# Interface variants of a minibinder against RuvC

The binder covered an exposed β-strand edge, an adjacent helix and the flanking loops of the crossover junction endodeoxyribonuclease RuvC from *Polynucleobacter necessarius* subsp. *necessarius*. The 71-residue minibinder paired a strand with that edge and laid its second helix against the target helix. All structures and binding effects were computed by a predictive model, not measured.

Target sequence: MRWIGIDPGLCTTGFGIIDVDGQKLTYVASGTIESGDPAKRLGALYAGLKEVLETYRPESAAIEEVFLNVNPRSTLMLGQARGAVIAALVSEKLPVAEYSALRVKQAIVGTGRAAKPQVQEMVKRLLRLNRAPGTDASDALGVAICAAHHAQIPNVFSTTLTPKKRSK

Starting design: SLYAEVRREVERALRDVNAEAERIAAARGPADAPRKGVELMSQSGSTEAEEVEVLRMLLRLIARFLRRIRQ

Folding the sequences together gives this model.
């Protein structure tokens, strides 16, 4: 199954795409979509994300939730960016799951208070990459990894054949 | 090799995107210069065919972006 994870930001939005086969995670692509002007940012974000979706054709999408304790103006502007992202995903008929920053960090690092470099290093390790991705791309890949772990492939036929049963 | 050829094409396309974005920023201001920061990654254990496919897909994404910003 191919997942796209998205980390909307005020000026920079990260995306990360992985293929999930049971417990195996395969890197597909990652990067950012940027604009300095919030008004022009929404058009650029929508169009840029549509290009990513048309190119890679993911089957499911995951997005990070808005953190409500942030400055109210920043929260509103981030909500506009999230709206553009969700519109692009829905226009491609993708199911959209949402995960808190806490859940993402807990899935990736094992603690909800992980620093950005800890997330970057764990994403590199989990996907066996030659180097750590950029901050925003790592956050987006982290959202996708979190979604893959949360969604758990429901192939119950193989639940008794987990490779780790002899872990001692 | 095919890998080396495709990789050079991706690197050239990335340079073209950056040059075009800078040209737009200089002419109309940085707020008008949309950018896409794609990452060129490799995984340990990948075959050459798998690596070429990653690069070809990335090249397709870059080409789409470049066509849009040149309009």
């Amino acid at each position: 199954m191919r997942w796209i994870g998205i980390d909307p930001g005020l000026c920079t939005t990260g995306f990360g795409i992985i293929d999930v086969d049971g417990q195996k995670l395969t890197y597909v692509a990652s990067g950012t979509i940027e604009s300095g002007d919030p008004a022009k940012r929404l058009g650029a974000l929508y169009a840029g994300l549509k290009e990513v979706l048309e190119t890679y054709r993911p089957e499911s999408a995951a997005i990070e939730e808005v953190f409500l304790n942030v400055n109210p103006r920043s929260t509103l502007m981030l909500g506009q960016a999230r709206g553009a992202v969700i519109a692009a995903l829905v226009s491609e008929k993708l199911p959209v799951a949402e995960y808190s920053a806490l859940r993402v960090k807990q899935a990736i690092v094992g603690t909800g208070r992980a620093a950005k470099p800890q997330v970057q290093e764990m994403v590199k390790r989990l996907l066996r990459l030659n180097r750590a991705p950029g901050t925003d791309a790592s956050d987006a890949l982290g959202v996708a990894i979190c979604a893959a772990h949360h969604a758990q492939i429901p192939n119950v036929f193989s639940t008794t054949l987990t490779p780790k049963k002899r872990s001692k | 090799s095919l890998y080396a050829e495709v990789r050079r094409e991706v690197e050239r396309a990335l340079r073209d995107v950056n040059a075009e974005a800078e040209r737009i920023a200089a002419a109309r201001g940085p707020a008008d210069a949309p950018r896409k920061g794609v990452e060129l990654m490799s995984q340990s254990g990948s075959t050459e065919a798998e690596e070429v496919e990653v690069l070809r897909m990335l090249l397709r994404l870059i080409a789409r972006f470049l066509r849009r910003i040149r309009q």

Each design was compared with the baseline, the best design up to that point. Mutations always refer to binder residues.

## 1. Asp32→Tyr, Met57→Tyr

Loop residue Asp32 grazed target Lys40, and Met57, in the second helix, rested against target Thr55 and Tyr56. With both changed to tyrosine, computed binding went down sharply. The binder could not be placed reliably, and neither mutation could be blamed individually.

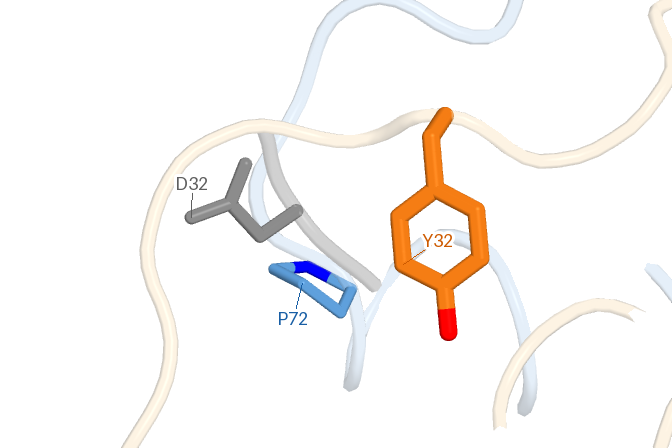
Asp32→Tyr near target Pro72, with the old binder overlaid on the new pose (old side chain gray, new orange, target blue). Each close-up shows one of several predicted models, with close polar atoms joined by dashes; some don't hold up in repeat predictions, and the text doesn't count them.

## 2. Asp32→Arg, Met41→Pro, Arg68→Met

Asp32 lay near target Lys40, loop residue Met41 contacted target Tyr27, Arg131 and Pro133, and helical Arg68 formed a salt bridge with target Glu51. By the model, the mutant was far less likely to bind. No dependable pose emerged to explain why.

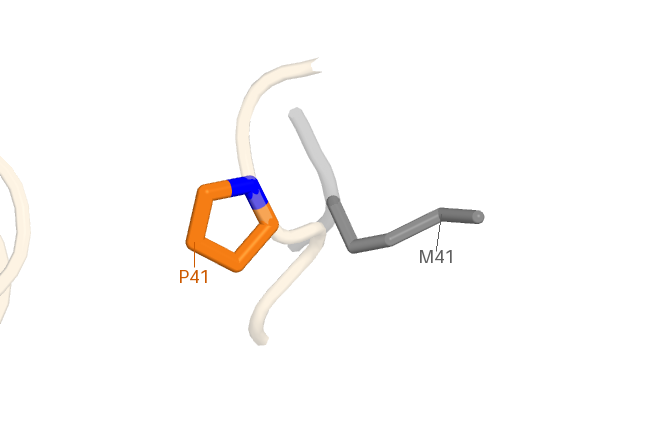
Met41→Pro, with the old binder overlaid on the new pose and no target residue close enough to draw.

## 3. Phe65→Arg

Phe65, in the second helix, leaned against target Glu51. Arginine was predicted to be severely damaging. The pose became uncertain despite the potential charge pairing, suggesting that aromatic packing mattered more here.

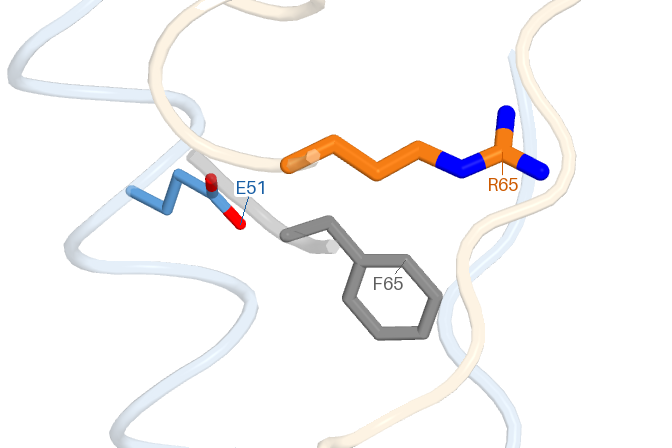
Phe65→Arg beside target Glu51.

## 4. Glu39→Ser

Strand residue Glu39 paired its backbone with target Ser30, hydrogen-bonded to that serine and the target Gly134 backbone, and touched target Pro133. Predicted affinity was far lower with serine. The complex was poorly defined, probably because serine was too short to bridge the target's strand and loop.

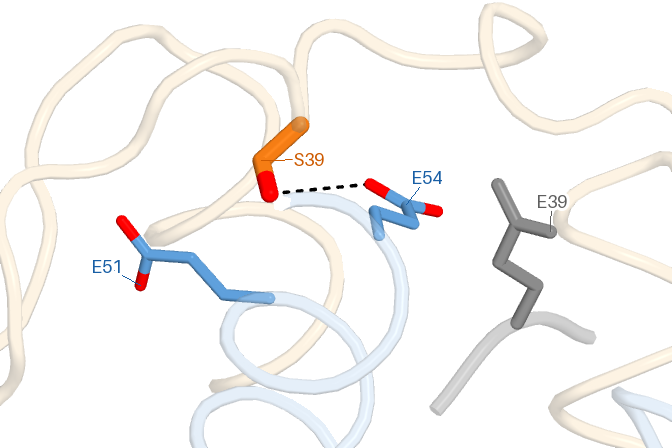
Glu39→Ser near target Glu51 and Glu54, with the old binder overlaid on the new pose.

## 5. Ala31→Tyr, Gly37→Leu, Val38→Thr

Loop residue Ala31 skirted target Gly36 and Asp37. In the binder strand, Gly37 paired with target Thr32, and Val38 lightly contacted target Ser30 and Gly31. Computed binding fell steeply on replacing all three. Without a reliable pose, the cause remained unresolved.

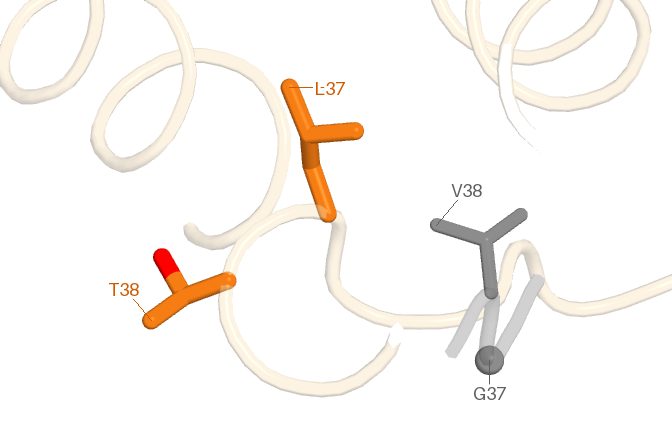
Gly37→Leu and Val38→Thr, with the old binder overlaid on the new pose and no target residue within drawing range.

## 6. Ala31→Gly, Lys36→Leu

Ala31 made only marginal contact, whereas strand residue Lys36 formed a salt bridge with target Glu51 and a hydrogen bond to the target Gly48 backbone. The pair of mutations was predicted to be advantageous and entered the baseline.

Leu36 met target Phe15, Gly31 brushed more of the target loop, and binder Arg64 gained a salt bridge with target Glu51. Hydrophobic packing or a more flexible loop may have outweighed the lost polar bonds, but the mutations were not tested separately.

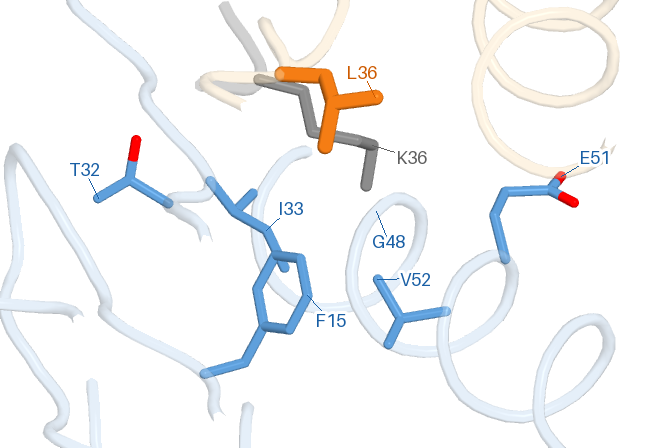
Lys36→Leu among target Phe15, Ile33, Gly48, Glu51 and Val52.

## 7. Gly31→Asn, Arg68→Ile

Gly31 lay loosely along the target loop around Asp37, and Arg68 contacted target Ala47 and Glu51. Predicted affinity hardly moved, and the baseline stood. Ile68 kept both packing contacts without the salt bridge, suggesting that this charge pair was dispensable.

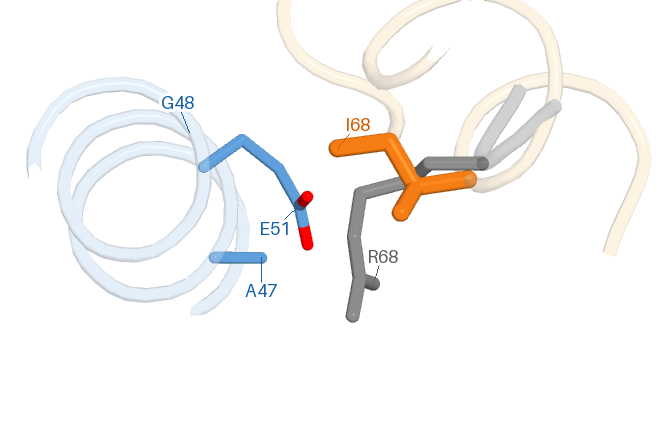
Arg68→Ile beside target Ala47, Gly48 and Glu51.

## 8. Ser42→Val, Val54→Arg, Leu58→Ala

Loop residue Ser42 held target Asn130 through backbone hydrogen bonds. In the second helix, Val54 just reached target Tyr27 and Val28, and Leu58 grazed target Tyr56. Computed binding went up, and all three mutations were carried forward.

Val42 kept the backbone bonds and added packing against target Asn130. Arg54 lay across target Tyr27 and Val28 and hydrogen-bonded to the Tyr27 backbone, while Ala58 remained marginal. The added contacts plausibly helped together, although binder Leu36 lost its contact with target Phe15.

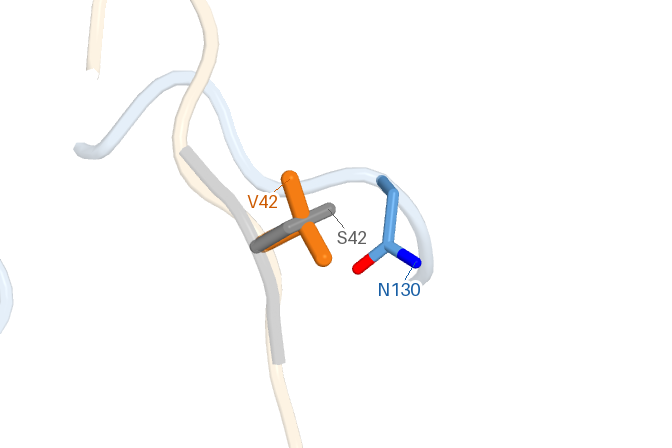
Ser42→Val beside target Asn130.

## 9. Pro30→Glu

Loop residue Pro30 made only glancing contact with target Asp37 and Lys40. Glutamate gave higher predicted affinity and joined the baseline.

Glu30 settled against both residues and formed a salt bridge with target Lys40, while the binder Gly31 backbone gained a hydrogen bond to target Asp37. Charge complementarity probably contributed, perhaps aided by release of proline's backbone constraint.

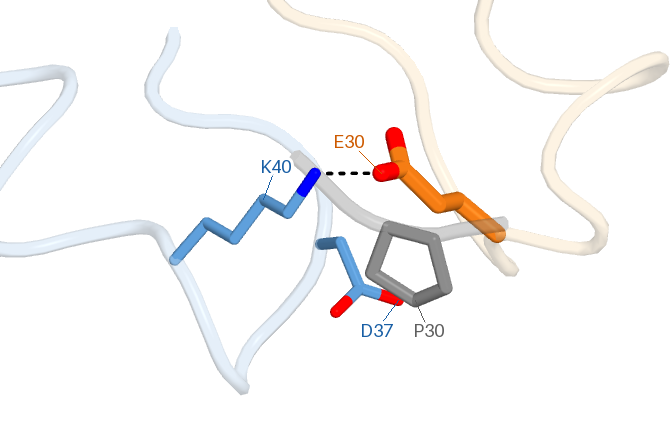
Pro30→Glu beside target Asp37 and Lys40.

## 10. Asp32→Gly, Gly37→Glu, Met41→Pro

Asp32 and Gly37 made backbone bonds to target Asp37 and Thr32, respectively, and Met41 nestled among target Tyr27, Leu129, Arg131 and Pro133. The combination was predicted to be tolerated, leaving the baseline unchanged.

Both backbone bonds survived, and Pro41 still touched target Tyr27 and Leu129. The contrast with design 2, which also contained Pro41, may reflect different accompanying mutations or a more robust baseline.

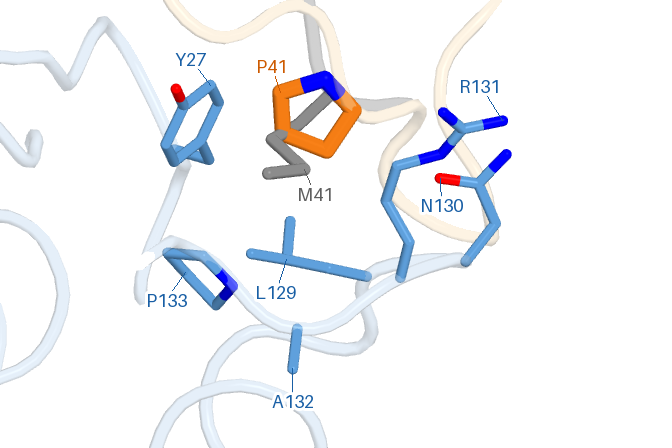
Met41→Pro near target Tyr27, Leu129, Arg131 and Pro133.

## 11. Gly31→Gln, Gln43→Val, Arg68→Tyr

Gly31 bonded to target Asp37, loop residue Gln43 to the backbones of target Leu25, Tyr27 and Leu127, and Arg68 to target Glu51. Computed binding stayed level, and the mutations were not retained.

Gln31 preserved its backbone bond, but Val43 contacted only target Tyr27, and Tyr68 only target Ala47. New salt bridges, including binder Glu39 with target Arg131, may have compensated.

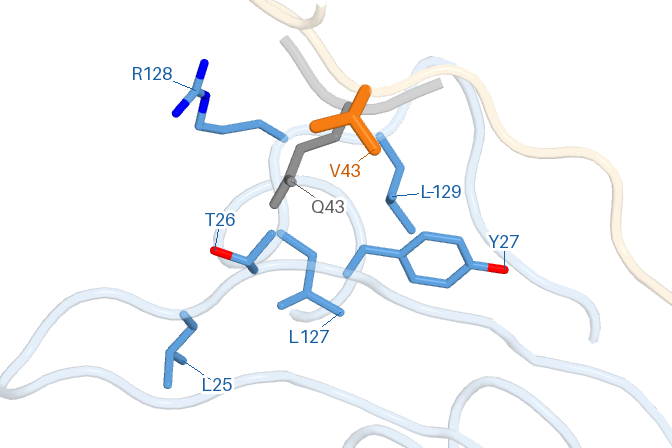
Gln43→Val near target Leu25, Tyr27 and Leu127.

## 12. Val42→Tyr, Gln43→Trp, Arg68→Trp

Val42 adjoined target Asn130, Gln43 bonded to the target backbone, and Arg68 paired with target Glu51. With three aromatics, the design was about as likely to bind, by the model, and the baseline was kept.

Tyr42 retained the backbone bonds, Trp43 covered target Thr26, Tyr27, Arg128 and Leu129, and Trp68 extended to target Ala44. Broader packing may have offset the lost polar interactions.

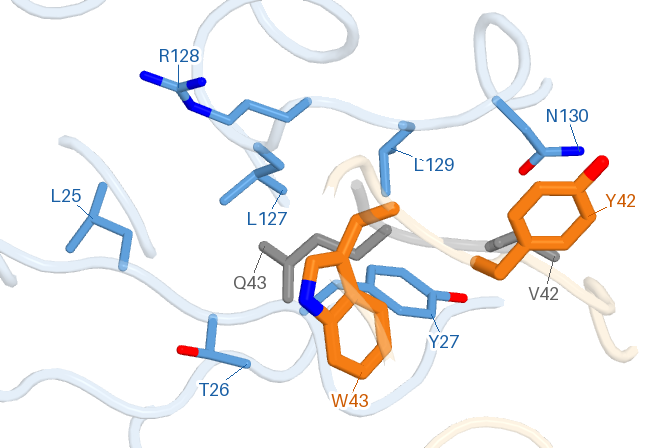
Gln43→Trp and Val42→Tyr near target Thr26, Tyr27, Arg128, Leu129 and Asn130.

## 13. Gln43→Met

Besides its hydrogen bonds, Gln43 made packing contacts with target Thr26, Tyr27 and Arg128. Methionine was predicted to be neutral and was not adopted. It still touched target Thr26 and Tyr27, implying that glutamine's hydrogen bonds offered little net benefit.

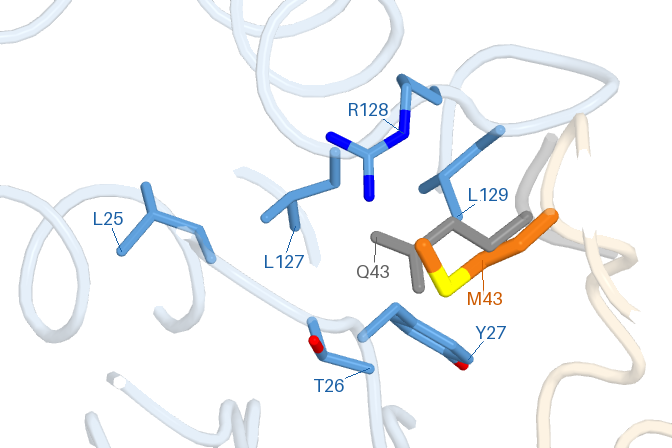
Gln43→Met near target Thr26, Tyr27 and Arg128.

## 14. Arg28→Tyr

Arg28, in the first helix, sat near the likewise positive target Lys40. Predicted affinity was lower with tyrosine, so arginine stayed.

Tyr28 found no stable target contact, and binder Glu30 lost its salt bridge with target Lys40, turning to target Gly36. Removing an apparent repulsion therefore seemed to disturb the neighbouring binder loop.

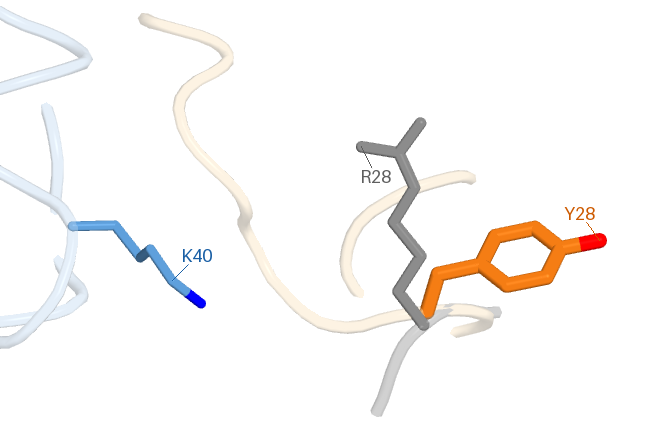
Arg28→Tyr near target Lys40.

## 15. Gly37→Ser, Met57→Lys, Arg64→Asp

Gly37 paired with target Thr32, Met57 covered target Thr55 and Tyr56, and helical Arg64 made polar contacts with target Glu54 and Thr55. Computed binding was essentially unchanged, and the baseline remained.

Ser37 added packing against target Thr32, while Lys57 preserved methionine's contacts and bonded to the target Thr55 backbone. These gains possibly balanced placing Asp64 near the negative target Glu54.

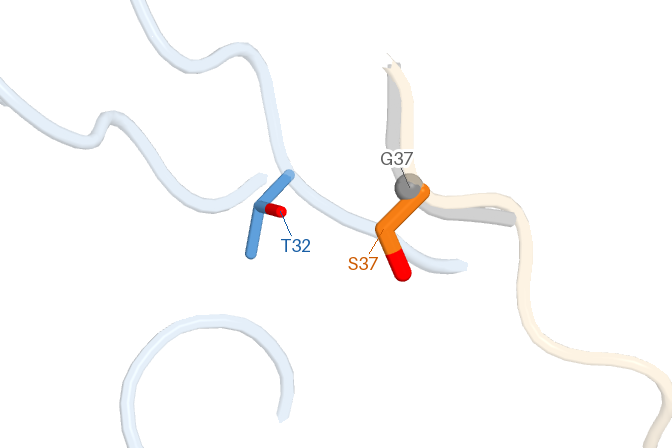
Gly37→Ser beside target Thr32.

## 16. Ala58→Trp

Ala58 scarcely reached target Tyr56. Tryptophan was predicted to be slightly damaging and was not kept. It contacted target Phe15, Ala29 and Ser30, but binder Arg68 lost its hold on target Glu51, hinting that the bulky ring shifted the helix.

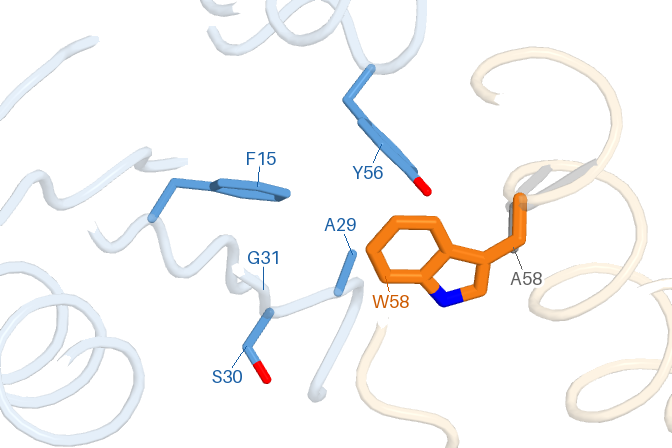
Ala58→Trp among target Phe15, Ala29, Ser30 and Tyr56.

## 17. Glu30→Asp, Asp32→Glu, Ser44→Glu

Glu30 paired with target Lys40, while loop residues Asp32 and Ser44 made backbone bonds to target Asp37 and Arg128, respectively. Predicted affinity was similar, and the baseline held. Asp30 retained the salt bridge and both backbone bonds persisted, suggesting that either acid suited position 30.

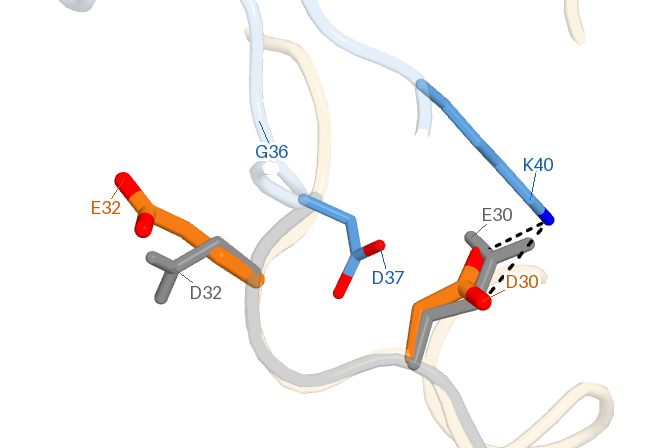
Glu30→Asp and Asp32→Glu near target Gly36, Asp37 and Lys40.

## Final design and interface preferences

Design 9 was the best overall, with far higher predicted affinity than the start. It carried Pro30→Glu, Ala31→Gly, Lys36→Leu, Ser42→Val, Val54→Arg and Leu58→Ala.

Final sequence: SLYAEVRREVERALRDVNAEAERIAAARGEGDAPRLGVELMVQSGSTEAEEVERLRMALRLIARFLRRIRQ

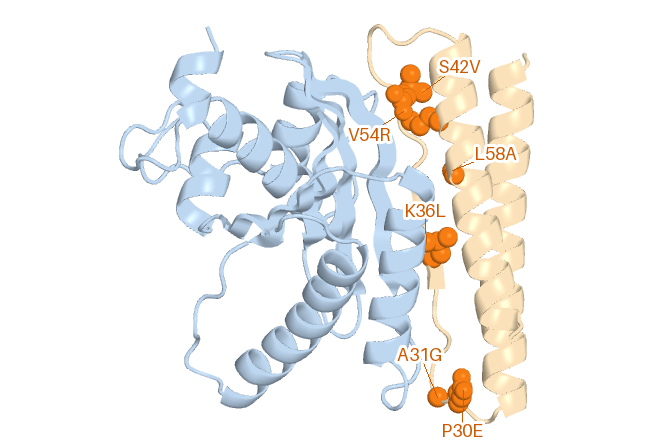
The final complex, with the target pale blue, the binder pale orange and side chains differing from the start as orange spheres.

The predictions favored a binder anchored by backbone pairing: positions 35, 37 and 39 along target Glu34, Thr32 and Ser30, and positions 42 and 44 along target Asn130 and Arg128. Single mutations supported a long polar glutamate at binder position 39, an aromatic ring at 65 and an acid at 30 facing target Lys40. Flexible Gly31 with hydrophobic Leu36, and Val42 with long Arg54 and small Ala58, were favored only as groups.

Binder positions 57, 61, 64 and 68 covered the target helix. Leu61 was never varied, but the others, like positions 37 and 43, accepted different chemistry in the later baselines, mostly within combinations. The predictions argued against shortening Glu39 to serine, placing arginine at 65, replacing Arg28 with tyrosine and, mildly, enlarging position 58 to tryptophan.